The target was a bacterial PAC domain-containing protein.

Target sequence: MKEKLLERFIPLVDFFAAIAGPHCEVVLHDVTNVESSIIAIRNGHISGRKVGGPLTDLGLKFLKEKLYQTQDAMVNYPARTKDGKPLRSSTFFIKDDHGELVGMLCVNVDLSTALQARKFIDDFIMNIDTDKKAQKTNLKDEFLEITNPSLEDLMSSLIEETIKQFNVPPERLSQEEKIEIVQKLNDKGFFLLKGAVTEVAKYLKTSESTIYRYLNNYKRRDEK

Starting nanobody, numbered sequentially along its chain: EVQLLESGGGEVQPGGSLRLSCAASGSTFSIYNMSWYRQAPGKQREWVSTIGKNGATQYAESVKGRFTISRDNAKNTLYLQMSSLRAEDTAVYYCARPYFPGIVSGDGYYYWGQGTLVTVKP

Computed backbone of the complex, before any changes:
């Protein structure tokens, strides 16, 4: 009897959720199906996600950039739910024998209550810094993740966030700005999603053939 | 104890090159993914590049094609070859080693070097 690699990790979802408690969402993703990657989840009420939900925006970036080639895990990065709940998130990269990514085991800690408790304590006492061996520093928020419960929400969030950077309404975007939006979306792994070209064409009020042209223009420039 | 010591910073004209080094001691260097970060005045520290224990490399978009990370495990030394330098590359450059092998910390929980200043004159 043969067992798929990811099936061995399904019990770990339950294990980590049991030891960490109800404030900790644990998710197993199958990255071969990014549109419906969640194959096991516990405490999904934290993000509103369930089995059959998609990969995250950061997860798409991990795939696009192949970040798993240089490390086995990324831990303790900031994330948020769609409704703004602050999370501390971690992702373990599940690789086959050839080093190719097959899955991600994610742990998302809901910080809402802990931050409220810390504020209460800080109002009464001074903060104490006791860590002498390793020292945190404030890093740029390039690892911020937003978890979305549906593929439609993931797509719209990625497009809207990218367009927002230009500080103009979509109907006033120039051709050059539209090309840049498409290129930025490609860098985020957006076009790994089925229906991505159709959806961005709708938002930019253009044709699918135009989107493919913009993608080819980016690829030629990168290859020079 | 883990110690990281950067060197090789200095002033350079735009378009110039520098090679940074980071000497590591206090633990087995070869099993760790190693990273370079930088911090410009008034900005948060940002990731530049990572090299895995097997030699695989990753770069921030802002430095791709201009910077090359490398390692020499026999000398316990991490390198960053910087070329085509620009004014926006001006920063203190830090060597970083994770607390555990194979882990990247999104909250900046690393062993850090003291940093080496790179100044690209405008």

All structures and effects on binding were computational predictions rather than measurements.

## Variant 1: S105M

S105M, in CDR3, was predicted to bind worse than the starting design and was dropped. Serine had only grazed target V75 and L139, whereas methionine rested against V75. However, the binder shifted, and its framework residues Y37 and R45 lost contacts with target T137, N138 and L139, which may have outweighed the new packing.

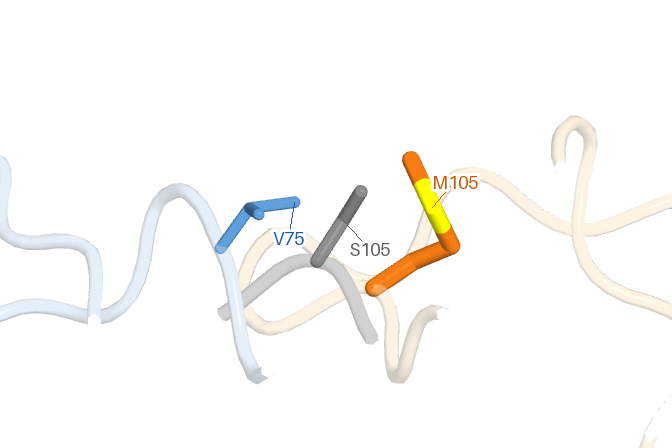
S105M beside target V75, with the old side chain in gray, the new one in orange and the target in blue. These views use one predicted model apiece and draw its polar contacts as dashes; the text goes by what most predictions agree on, which may be fewer bonds.

## Variant 2: T50E+D107N+G108R

T50E+D107N+G108R left predicted binding about the same and was not kept. In CDR2, E50 hydrogen-bonded to target T70 and Q71, which threonine had scarcely reached. In CDR3, N107 gave up the aspartate's backbone hydrogen bond with target N76 and salt bridge to K136, while R108 found no stable partner. The binder also moved and shed framework contacts, so gains and losses may have cancelled.

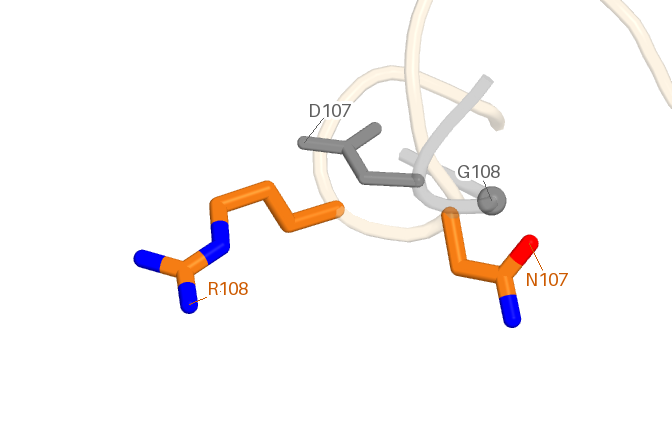
D107N+G108R, with the old binder laid onto the new pose and no target residue near enough to draw.

## Variant 3: G52Y

G52Y, in CDR2, brought a large predicted loss and was rejected. Glycine had lightly touched target T70, and with tyrosine the binder could no longer be placed reliably. A bulky ring probably did not fit where there had been no side chain.

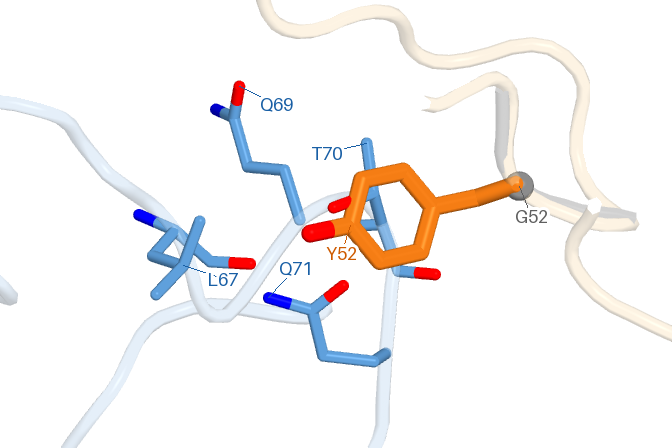
G52Y laid onto the earlier pose, with target L67, Q69, T70 and Q71.

## Variant 4: V104N+G106F

V104N+G106F was predicted to bind better and became the running best. Both CDR3 positions kept their backbone hydrogen bonds to the target strand containing A73 and V75. Valine had packed against target Q71 and M74; asparagine stayed against Q71 and hydrogen-bonded to it. F106 laid a ring against target Y77, P78 and L144, a largely nonpolar patch that glycine could not cover. Either change could have supplied the gain, which came despite lost framework contacts.

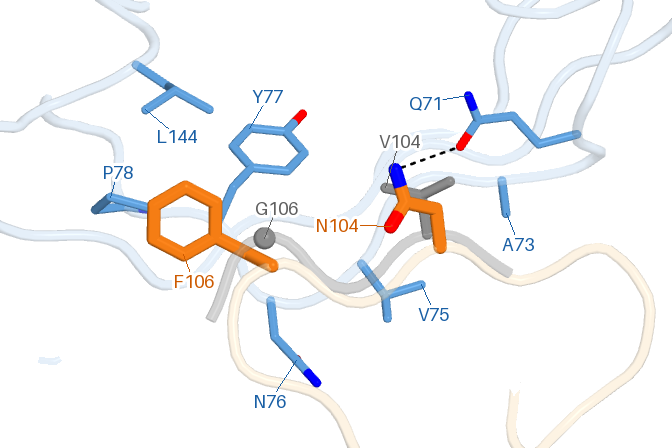
V104N+G106F among target Q71, A73, V75, Y77, P78 and L144.

## Variant 5: F106I

F106I gave a predicted loss against the running best, so phenylalanine stayed. Isoleucine still met target Y77 but lost P78, L144 and the backbone hydrogen bond to V75. Its shorter, branched side chain seemed unable to span the patch as a flat ring did.

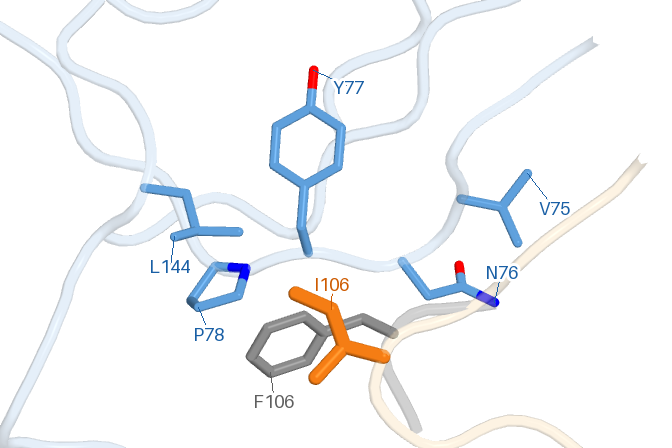
F106I with target V75, N76, Y77, P78 and L144.

## Variant 6: N33L

A predicted gain followed N33L, in CDR1, and the change was carried forward. Asparagine had only skimmed target T70 and Q71, whereas leucine packed against Q71, plausibly using the nonpolar portion of that glutamine. Binder D107 also gained packing against target N76.

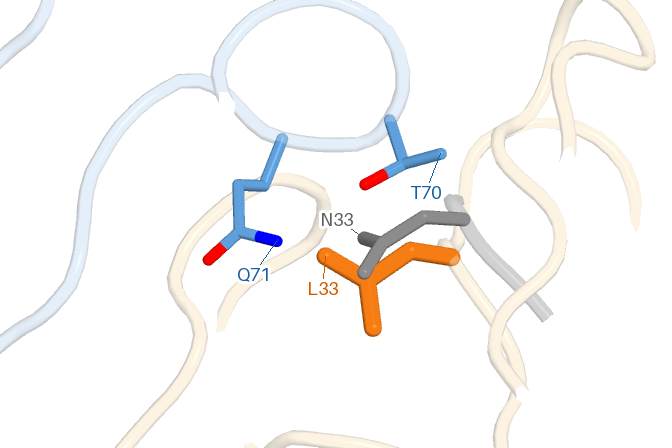
N33L next to target T70 and Q71.

## Variant 7: A56L+S105F+Y109K

With A56L+S105F+Y109K, the design was predicted to bind better and replaced the running best. In CDR2, L56 lay against target Q69, as alanine had. In CDR3, F105 turned a glancing contact with target V75 into hydrophobic packing, and K109 just reached target N76, where tyrosine had lacked a consistent partner. Binder N54 gained a hydrogen bond to the backbone of target Q69, and binder N104 settled against target M74. No single change could be credited, particularly as methionine at 105 had also packed against V75 without benefit.

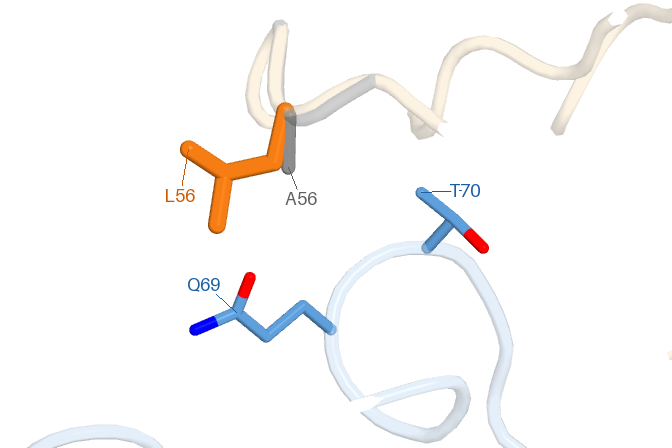
A56L beside target Q69 and T70.

## Variant 8: Q58S+G102V+N104H

Q58S+G102V+N104H was predicted to bind far worse and was discarded. Binder Q58 had hydrogen-bonded to the backbone of target E65 and K66, while binder G102 and N104 had paired with the target backbone at D72, A73 and V75. The variant had no dependable binding pose. Serine may have been too short, or valine or histidine may have crowded the pairing, but these effects could not be separated.

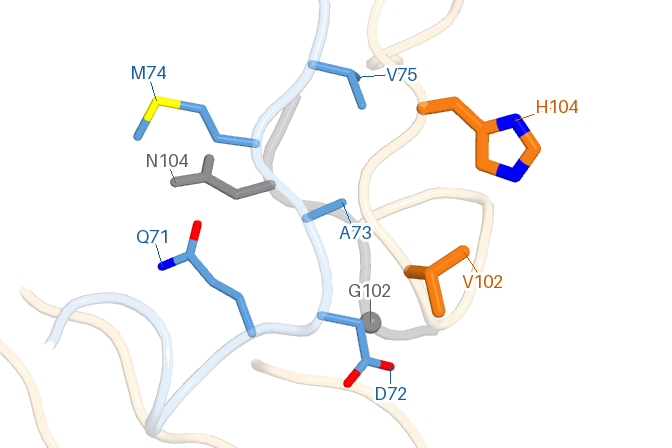
G102V+N104H laid onto the earlier pose, along target Q71 to V75.

## Variant 9: Q58Y

Q58Y, in CDR2, produced a predicted loss and was set aside. Tyrosine hydrogen-bonded to target E65 and packed against E65, L67 and F143, but the glutamine's bond to K66 and packing on T70 disappeared as the binder shifted. The slimmer amide apparently suited this stretch of target backbone better.

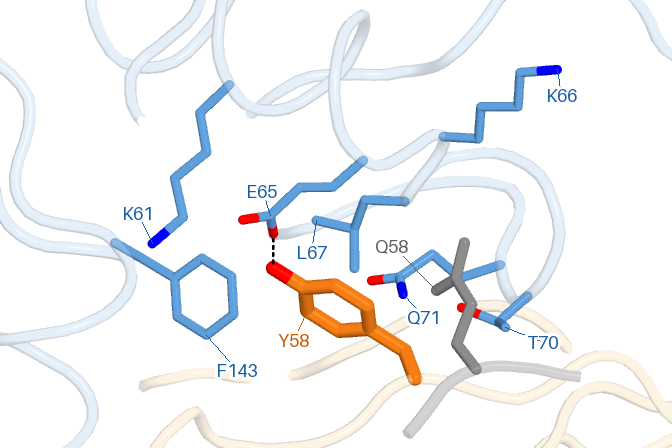
Q58Y among target E65, K66, L67, T70 and F143.

## Variant 10: I31L

I31L made no appreciable difference to predicted binding and was not adopted. Neither side chain at this CDR1 position engaged the target consistently.

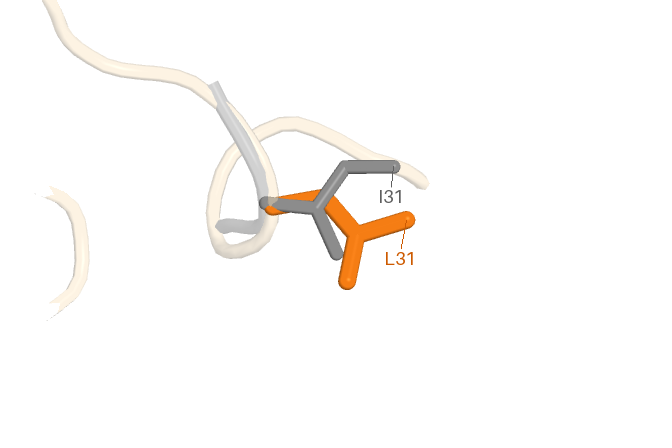
I31L, with no target residue close enough to show.

## Variant 11: L33P+Q58N+F106P

L33P+Q58N+F106P caused a large predicted loss, and the running best stood. The replaced residues had contacted the target from all three CDRs, and no convincing complex emerged without them. Proline lacks a backbone NH, so P106 may have broken the pairing with target V75 as well as removing the ring. P33 and the shorter N58 could also have contributed.

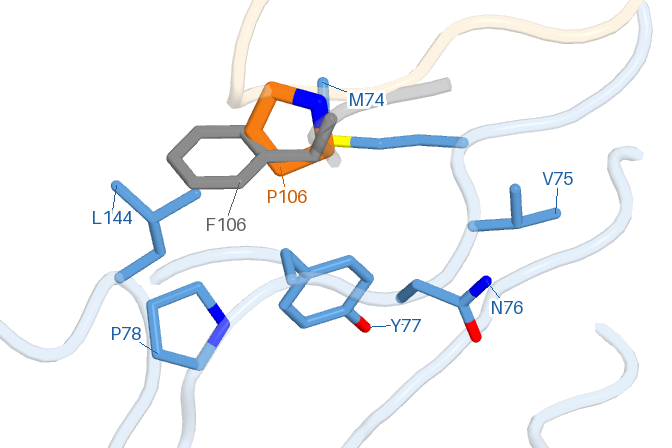
F106P with target M74 to P78 and L144.

## Variant 12: T28D

Predicted binding was essentially unchanged by T28D, which was not retained. This CDR1 position made no lasting target contact with or without the negative charge.

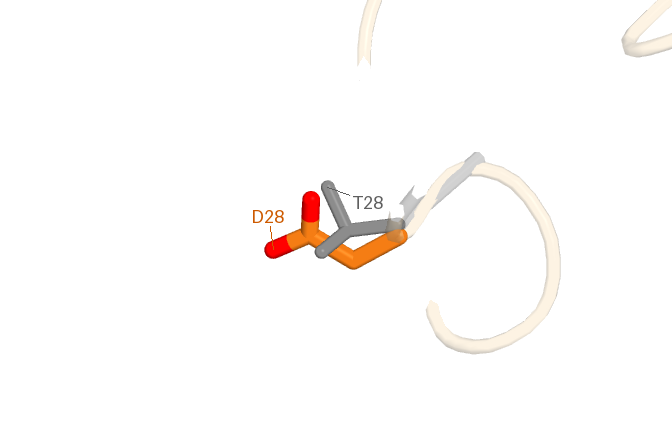
T28D, with no target residue within drawing distance.

## Variant 13: L33D+G52I

L33D+G52I was predicted to bind much worse and was rejected. D33 lost the leucine's packing against target Q71, and both new residues merely brushed T70. Binder N54 and L56 lost their contacts with target Q69, and binder Q58 its bond to the E65 backbone. Bulk at 52 may have displaced CDR2, consistent with G52Y, although the new charge at 33 could have shared the blame.

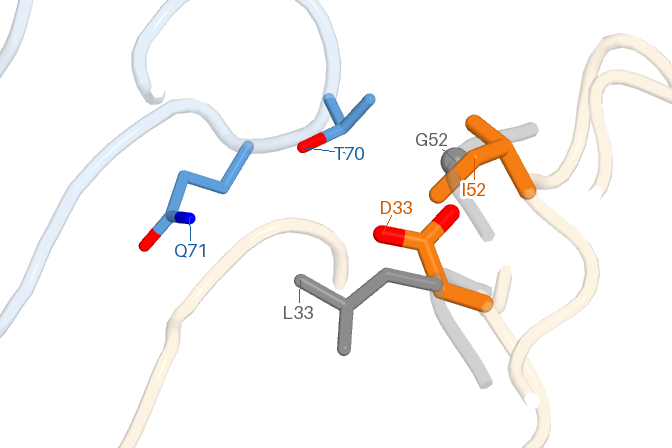
L33D+G52I near target T70 and Q71.

## Variant 14: T57H+F105L

T57H+F105L led to a large predicted loss, and neither change was kept. In CDR2, H57 touched target T70 as lightly as threonine had, and L105 still packed against target V75. Binder N104 lost its packing on target M74, and binder D107 its hydrogen bond and packing with target N76. Contacts at the changed positions did not themselves explain so large an effect.

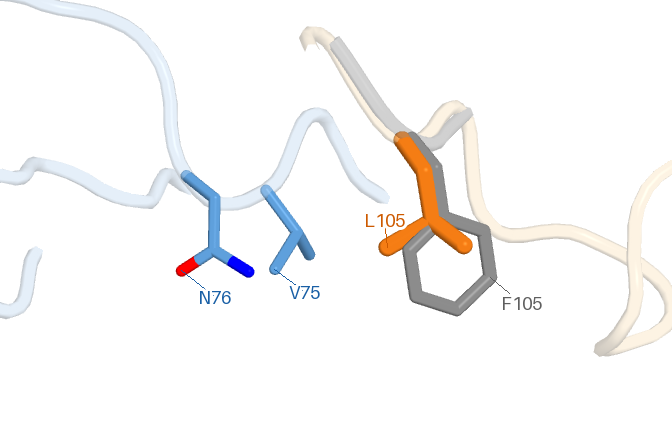
F105L beside target V75 and N76.

## Variant 15: F106W

F106W was predicted to bind about as well as the running best, so phenylalanine remained. Tryptophan preserved the backbone bond to target V75 and the packing on Y77, P78 and L144, and added contact with N76. The smaller ring seemed sufficient for this patch.

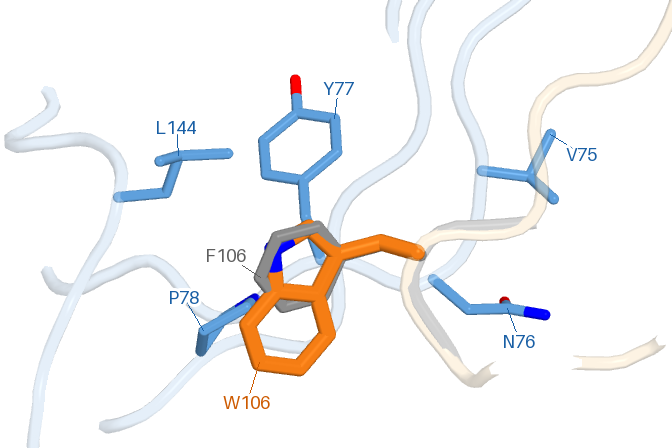
F106W against target V75, N76, Y77, P78 and L144.

## The final design

The best design overall was variant 7, which carried N33L+A56L+V104N+S105F+G106F+Y109K and was predicted to bind far better than the start, with a confidently modelled interface.

Final sequence: EVQLLESGGGEVQPGGSLRLSCAASGSTFSIYLMSWYRQAPGKQREWVSTIGKNGLTQYAESVKGRFTISRDNAKNTLYLQMSSLRAEDTAVYYCARPYFPGINFFDGKYYWGQGTLVTVKP

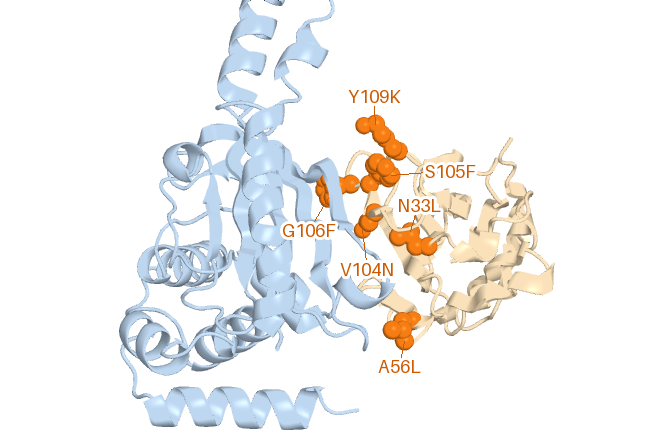
The final complex, with the target in pale blue, the binder in pale orange and side chains that differ from the start as orange spheres.

The predictions favored a binder whose CDR3 paired its backbone, through positions 102, 104 and 106, with target D72, A73 and V75. An aromatic residue at 106, either phenylalanine or tryptophan, suited target Y77, P78 and L144. Leucine at 33 suited target Q71, and glutamine at 58 suited the backbone of target E65 and K66. The best design also set hydrophobic I103 and F105 against target V75, the N104 amide against Q71, and N54 and L56 against Q69, although their individual contributions were not isolated.

The predictions argued against bulk at binder position 52, tyrosine at 58 and isoleucine at 106. Less certainly, because the changes came in combination, they disfavored replacing G102, placing proline at 33 or 106 or aspartate at 33, and pairing H57 with L105.